Minibinder variants against a bacterial GIY-YIG nuclease family protein

The target, a bacterial GIY-YIG nuclease family protein or one domain of it: MRQDAAVTDPVWALASATRYAFHDWPVAAVPEVAAGVYVIWDEDQLIYVGMSGRGATSSLLEAKRSEGKRFGLFQRLASHASGRRGGDQFCVYVADLLVLPELSADQIDAISRKELLFDKLVKGYIHSNLKFGFIETSSGDEALRIEAEIKSGALGQKPFLNPTN

The starting binder: QKFKFSYRQRLEVFQIAMEASGGDPTAADDFMLEYVDQDDDESVSEDEEEFEEQKAEFKRFLQEYLRQ

Modelled complex:
Amino acid sequence: MRQDAAVTDPVWALASATRYAFHDWPVAAVPEVAAGVYVIWDEDQLIYVGMSGRGATSSLLEAKRSEGKRFGLFQRLASHASGRRGGDQFCVYVADLLVLPELSADQIDAISRKELLFDKLVKGYIHSNLKFGFIETSSGDEALRIEAEIKSGALGQKPFLNPTN
Amino acid sequence: QKFKFSYRQRLEVFQIAMEASGGDPTAADDFMLEYVDQDDDESVSEDEEEFEEQKAEFKRFLQEYLRQ
């Protein structure tokens, strides 16, 4: 395990992490196998926090790498980048709170006639407006703890889309 | 190993997963990523009786998953 300094703080690391635009997905910097925490930004507004790699240990992660599979952060961020509401609650929140209020009557009509998929508009919104940053963690348990801190406002604001409870 | 659902069926079964998880997006999202095929398959039957049978099996599998 690499250690740069004794004062490395995961919350600070996340706050200062490079922010990647979703329209650049797939993003080579995102490891194909990793447990970790990610945050989603609109400009300086914290939109969402999540974690991936539930139940992950060092041995689980190594097994996934040797199998050549994708696991954790990559899969979760790929799902968010897809805009598909079926199986991605972040995409549901984006749809409900950020896209739906901006729909035109023509778009609503086209959706009702099955000429336009609402998820395509959700994907467009995410790609046009949102960026993400992330950190890797050594385990899923560590990622869960960090996610909880971010939800509570550790980055100086609470994430807009995450439920407050 | 993975359930296959049409686009509209996935919307419904995901809401079932969210309700069963007590509104916990981490658990519901993880279940969907692991056990439901992420590709929408236009050839999946829209037959309501077949979907009800698949939905019942999905619910049983989800309940077992959440007890872990």
């Amino acid at each position: 395990m690499r250690q740069d300094a004794a004062v490395t703080d995961p919350v600070w690391a996340l706050a200062s992490a490079t922010r990647y635009a979703f329209h650049d997905w797939p993003v080579a910097a995102v490891p194909e196998v990793a447990a970790g925490v990610y945050v989603i930004w609109d400009e300086d507004q914290l939109i969402y926090v999540g974690m991936s790699g539930r139940g992950a240990t060092s041995s689980l992660l190594e097994a996934k790498r040797s199998e050549g599979k994708r696991f954790g952060l990559f899969q979760r961020l790929a799902s968010h980048a897809s805009g598909r509401r079926g199986g991605d609650q972040f995409c549901v929140y984006v749809a409900d709170l950020l896209v739906l209020p901006e729909l035109s009557a023509d778009q609503i009509d086209a959706i009702s006639r099955k000429e336009l998929l609402f998820d395509k508009l959700v994907k467009g919104y995410i790609h046009s407006n949102l960026k993400f940053g992330f950190i890797e963690t050594s385990s899923g348990d560590e990622a869960l703890r960090i996610e909880a801190e971010i939800k509570s406002g550790a980055l100086g604001q609470k994430p807009f889309l995450n439920p407050t409870n | 190993q993975k359930f296959k659902f049409s686009y509209r069926q996935r919307l419904e079964v995901f809401q079932i997963a969210m309700e069963a998880s007590g509104g916990d997006p981490t658990a519901a999202d993880d279940f969907m990523l692991e056990y439901v095929d992420q590709d929408d398959d236009e050839s999946v039957s829209e037959d309501e009786e077949e979907f009800e049978e698949q939905k019942a099996e999905f619910k049983r599998f989800l309940q077992e998953y959440l007890r872990q």

Nothing here is measured in a lab: structures and outcomes alike are computed predictions.

Round 1 makes the binder edits Arg10His and Asp29Tyr, and the pair is predicted to diminish binding. In the starting design, Arg10 on helix 1 rests against target Gly86, near the similarly charged Arg84. The binder's Asp29, on helix 2, lies against target Asp88 and hydrogen-bonds to the Gln89 backbone. Both edits remove a potential repulsion, yet the variant cannot be placed reliably, and the start remains the incumbent.

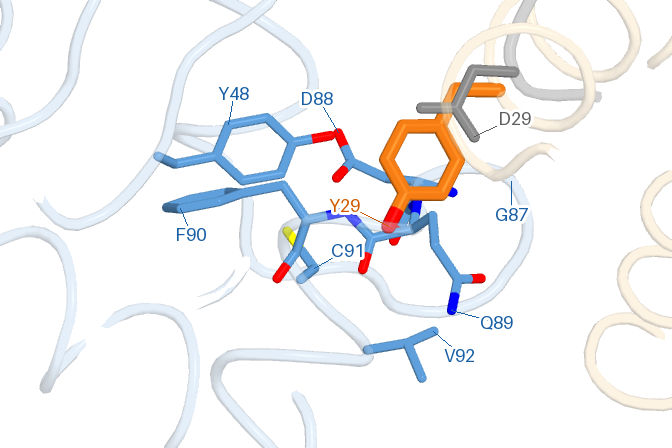
Asp29Tyr laid onto the earlier pose, with the old side chain gray, the new one orange, and target residues including Asp88 and Gln89 blue. These views use one predicted model apiece and draw its polar contacts as dashes; the discussion ignores those that don't recur across predictions.

Round 2 tries Thr26Leu on helix 2, and predicted binding is weaker. The threonine touches target Arg54, while the leucine's position is uncertain. A larger, purely hydrocarbon side chain may be a poor match for this charged neighborhood.

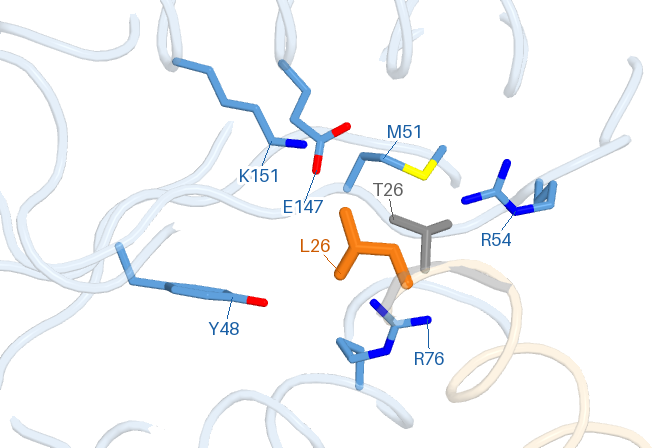
Thr26Leu among target Met51, Arg54, Arg76 and Glu147.

In round 3, Arg8Trp with Asp29Ile is disfavored by the calculation. The binder's Arg8, on helix 1, sits near another positive charge, target Lys114, and tryptophan would end that pairing. Isoleucine, however, has no polar group to offer the target's Gln89 backbone. Without a dependable structure, neither edit can be singled out.

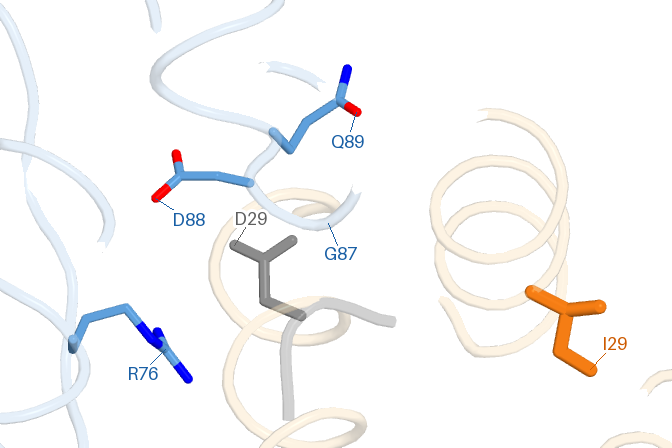
Asp29Ile overlaid on the earlier pose, beside target Arg76, Asp88 and Gln89.

Round 4 brings Thr26Ile, which is predicted to be harmful. Isoleucine keeps the branched shape of the threonine next to target Arg54 but lacks its hydroxyl, and no clear binding mode emerges. Together with the leucine result, this suggests that the position prefers something small or polar.

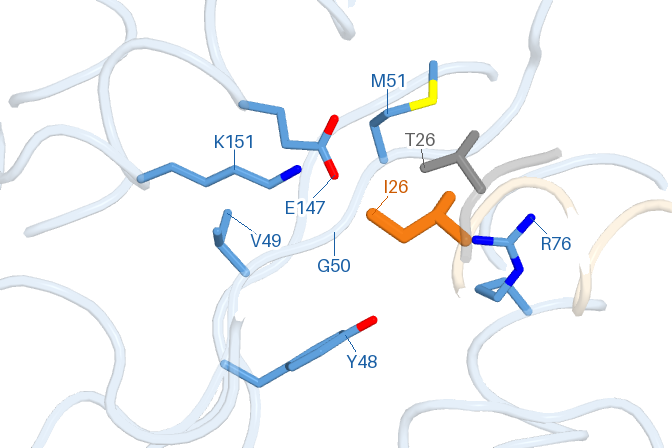
Thr26Ile set onto the earlier pose, with target Gly50, Met51, Arg76 and Glu147.

For Leu11Phe and Asp29Ser in round 5, the predicted effect is negative. The binder's Leu11, on helix 1, leans on target Arg85. A ring might crowd that contact, or serine might fall short of the target's Gln89 backbone, but the modelled complex is too uncertain to tell.

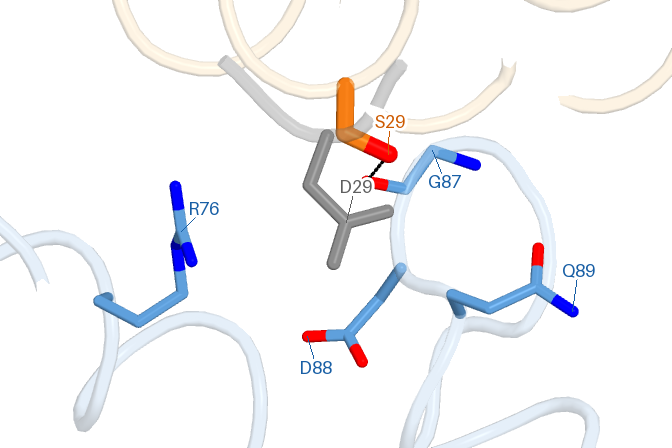
Asp29Ser near target Arg76, Gly87, Asp88 and Gln89.

Round 6 combines Pro25Glu and Leu33Asp on helix 2, and predicted binding weakens. The proline sits against target Gln89, while the leucine only grazes target Gln75, Arg76 and Ser79. Two nonpolar side chains become acids, which are costly to remove from water, though the variant has no trustworthy placement in which to check that explanation.

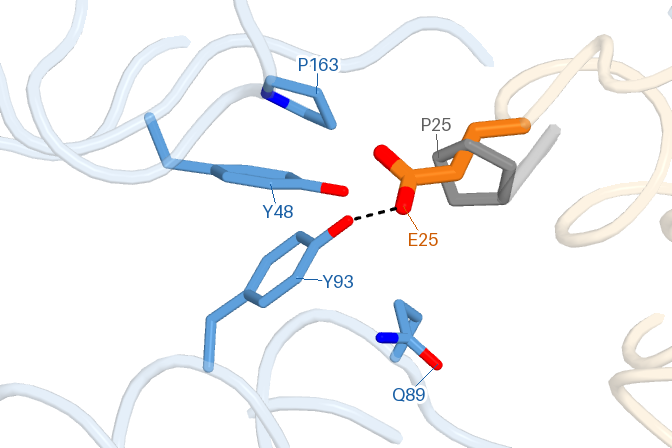
Pro25Glu with target Tyr48, Gln89, Tyr93 and Pro163.

Round 7 makes Phe14Leu on helix 1, which is predicted to boost binding. Phenylalanine spans target Gly86 through Gln89 and also reaches Val92, whereas leucine keeps only Gly87, Asp88 and Gln89. Meanwhile the binder's Tyr7 gives up packing against target Leu117 and Asp119, along with its earlier hydrogen bond to Arg85. It now lies against target Arg84 and bonds to the backbone of Arg85 and Gly86. The smaller side chain plausibly lets the helix settle better against this target loop. The variant becomes the incumbent.

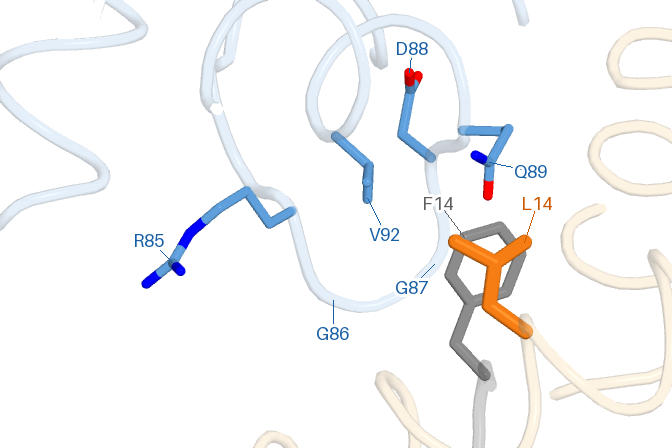
Phe14Leu beside the target's Arg85 to Gln89 stretch and Val92.

Round 8 adds Pro25Trp, and predicted binding is much weaker. In the incumbent, the proline nestles among target Tyr48, Gln89, Tyr93 and Pro163. The variant finds no convincing position, perhaps because an indole is too large for that niche or because helix 2 loses a rigid first residue.

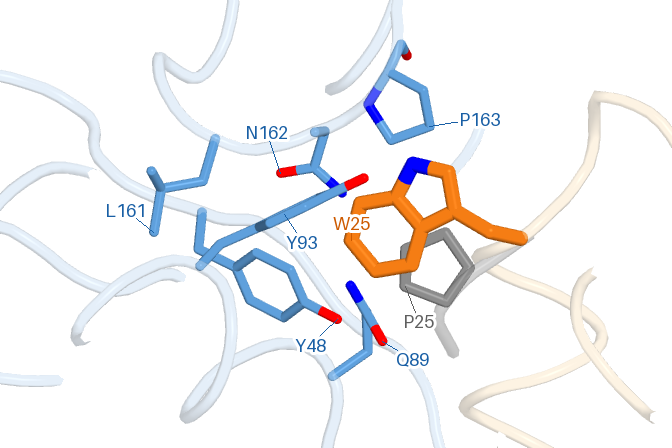
Pro25Trp among target Tyr48, Gln89, Tyr93 and Pro163.

In round 9, Leu11Trp and Asp24Gln together are disfavored by the calculation. Tryptophan touches target Arg85 and Gly86 just as leucine does. At binder loop position 24, glutamine replaces an acid near target Glu147 and hydrogen-bonds to target Lys151. Those changes look reasonable, and apart from the binder's Arg10 losing its packing with target Gly86, the contacts do little to explain the result.

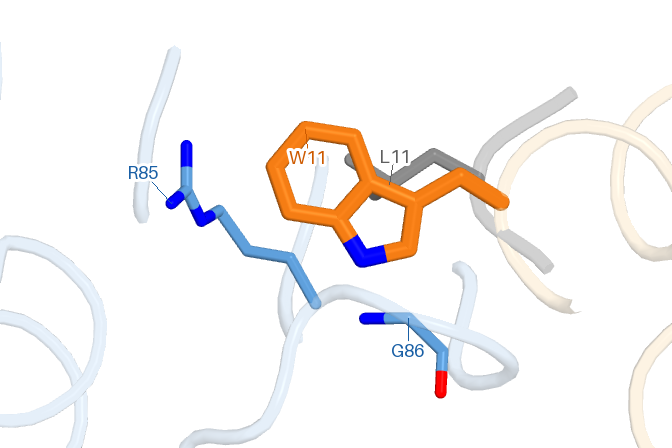
Leu11Trp next to target Arg85 and Gly86.

Round 10 pairs Leu11Gln with Gln38Ser and is predicted to diminish binding. Glutamine at 11 only brushes target Arg85 and Gly86, and serine in the binder's loop loses a light contact with target Arg84, Gly86 and Gly87. Binder Thr26 and Tyr65 pick up target Met51 and Arg54 respectively, while binder Pro25 and Met32 let go of target Tyr48 and Gly87. Thinner packing along the target loop may outweigh the gains.

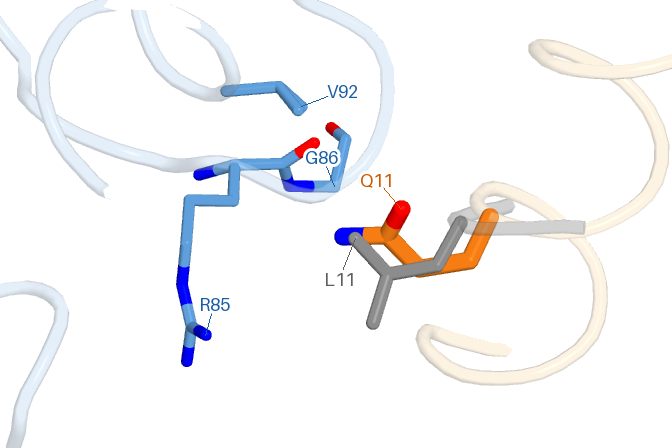
Leu11Gln with target Arg85, Gly86 and Val92.

Asp29His and Asp30Asn come in round 11, with a strongly negative predicted effect. The binder's Asp30, on helix 2, forms salt bridges with target Arg54 and Arg76, which a neutral amide cannot do. Histidine must also fit where the binder's Asp29 meets target Arg76, Asp88 and Gln89. Either could be responsible, and the variant's geometry is unresolved.

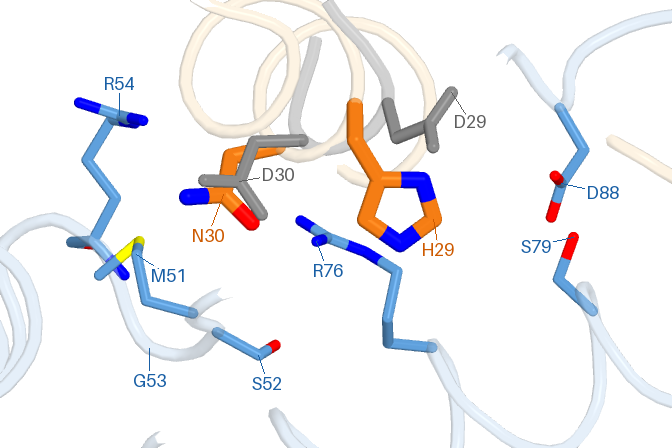
Asp29His and Asp30Asn laid onto the earlier pose, near target Arg54, Arg76 and Asp88.

Round 12 tries Tyr7Phe with Asp30Glu, predicted to be very harmful. Phenylalanine lacks the hydroxyl of the binder's Tyr7, which bonds to target Asp119 and the backbone of Arg85 and Gly86. Glutamate keeps the charge facing target Arg54 and Arg76 but extends it by a carbon. No reliable complex results, so precise polar geometry probably matters at one or both sites.

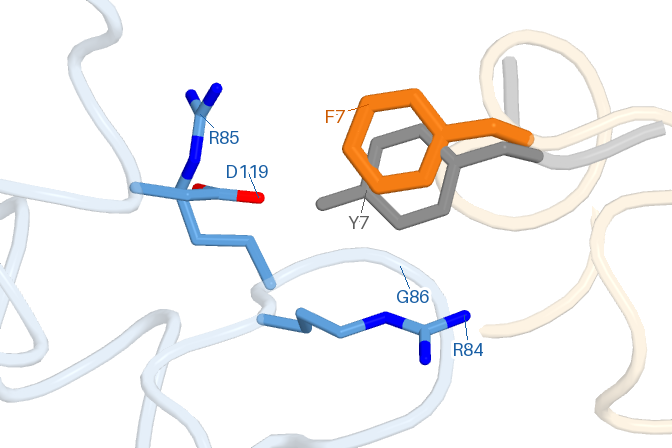
Tyr7Phe beside target Arg84, Arg85, Gly86 and Asp119.

In round 13, Asp29Arg and Met32Asn are heavily disfavored by the calculation. Arginine could complement target Asp88, but it also brings bulk and positive charge next to target Arg76. Asparagine removes the helix 2 methionine that covers target Gly87. Both are possible costs, though the new contacts cannot be established.

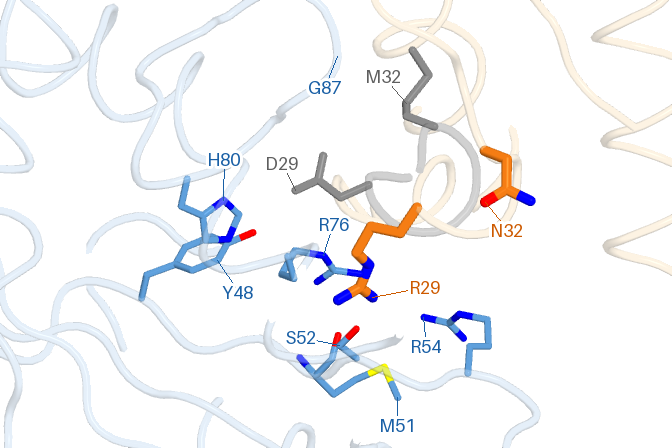
Asp29Arg and Met32Asn overlaid on the earlier pose, with target Arg54, Arg76, His80 and Gly87.

Round 14 makes Thr26Asp and Asp29Asn, and predicted binding is stronger. The incumbent's Thr26 touches target Gly50 and hydrogen-bonds to Glu147. Aspartate instead lies against target Met51, bonds to its backbone, and adds a salt bridge to the existing main-chain bond with target Arg76, although it sits near the acidic Glu147. Asparagine at 29 keeps the bond to the target's Gln89 backbone without repelling Asp88. Elsewhere, binder Asp24 is no longer close to target Glu147, binder Pro25 leaves target Tyr48, and binder Asp30 loses its bridge to target Arg54. In effect a negative charge moves one helical turn, seemingly to a better place. Both edits are carried forward, and their contributions cannot be separated.

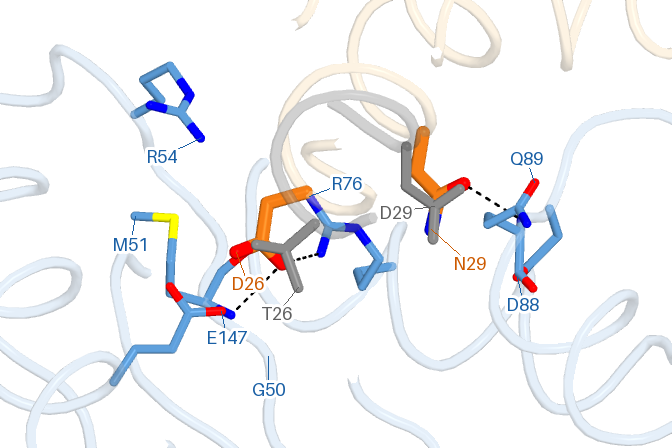
Thr26Asp and Asp29Asn among target Met51, Arg76, Asp88, Gln89 and Glu147.

Round 15 introduces Leu33Asn and Tyr65Trp, a pair predicted to be helpful. Asparagine keeps leucine's contact with target Gln75. On helix 3, the tyrosine has no consistent partner, whereas tryptophan lies against target Arg54 and bonds to it through its own main chain. The binder's Asp30 gains hydrogen bonds to target Ser52 and the backbone of Gly53 and Arg54. That closer hold may outweigh the lost salt bridge from binder Asp24 to target Arg54 and the lost packing of binder Asn29 and Met32 against target Asp88 and Gly87. Both edits join the incumbent.

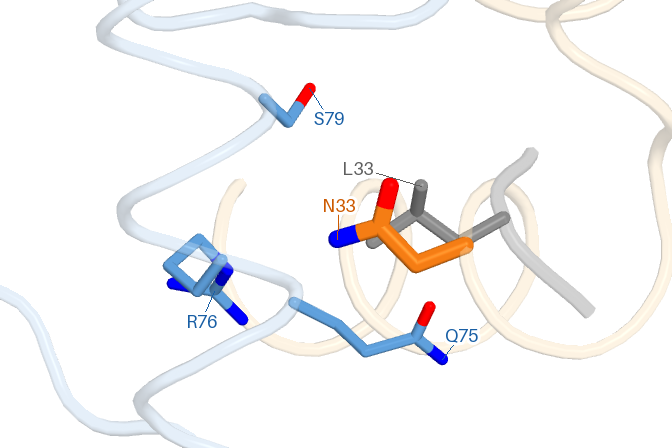
Leu33Asn near target Gln75, Arg76 and Ser79.

With Leu14Lys and Gln38Ile in round 16, predicted binding is far weaker. Lysine still touches target Gly87 and Asp88 and swaps packing against Gln89 for a hydrogen bond, while isoleucine retains the main-chain bond to target Arg84. Binder Asn33 gains a bond to target Arg76, and binder Trp65 loses its bond to target Arg54. These modest shifts hardly explain so large a drop, though partly burying lysine's charge may contribute.

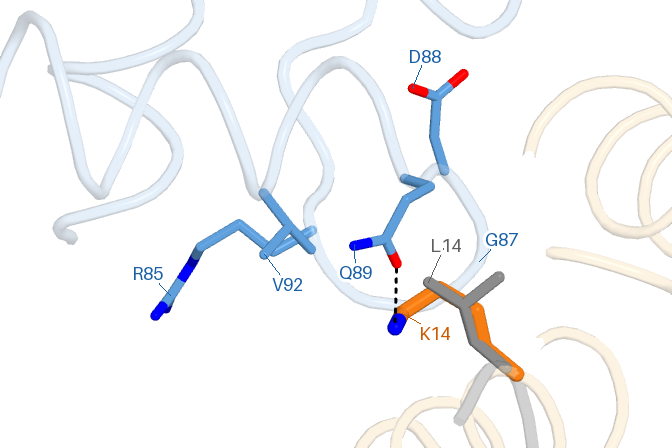
Leu14Lys beside target Gly87, Asp88, Gln89 and Val92.

Round 17 tests Asp30Asn and Glu34Asp, which are predicted to diminish binding sharply. The first removes the charge that pairs with target Arg76, and the second shortens the helix 2 acid that reaches target Lys64. The variant cannot be positioned with confidence. Both variants carrying Asp30Asn fare very poorly, which points to that charge, although neither isolates it.

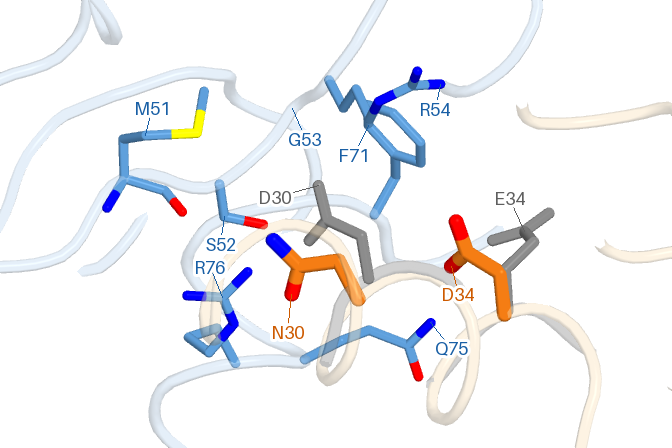
Asp30Asn and Glu34Asp set onto the earlier pose, with target Ser52, Gly53, Arg54 and Arg76.

The best design overall is the round 15 variant, carrying Phe14Leu, Thr26Asp, Asp29Asn, Leu33Asn and Tyr65Trp. It has a confidently modelled interface and much stronger predicted binding than the start.

Its sequence: QKFKFSYRQRLEVLQIAMEASGGDPDAANDFMNEYVDQDDDESVSEDEEEFEEQKAEFKRFLQEWLRQ

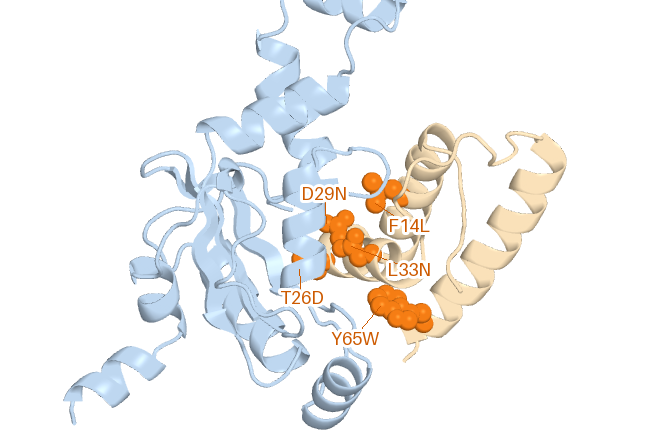
The whole final complex, with the target pale blue, the binder pale orange, and side chains that differ from the start as orange spheres.

The predictions favor a binder that holds two target loops. Along the target's Arg84 to Asp88 loop and neighboring Gln89, they favor a hydrogen-bonding tyrosine at binder position 7 and medium-sized aliphatic side chains, here leucines, at 11 and 14. The binder's Arg10, Met18, compact Pro25 and Gln38 main chain complete that side, with a neutral amide at 29 bonding to the target's Gln89 backbone.

Around the target's Met51 to Arg54 loop and Arg76, they favor short acids, aspartates, at binder positions 26 and 30. In support, binder Glu34 pairs with target Lys64, binder Asn33 meets target Gln75, and binder Trp65 covers target Arg54.

The clearest things to avoid, since single edits show them, are leucine or isoleucine at binder position 26, tryptophan at 25 and phenylalanine at 14. With less certainty, paired edits argue against neutralizing or lengthening the binder's Asp30, removing its Tyr7 hydroxyl, replacing its Leu11, or putting a charge at 14 or a bulky side chain at 29.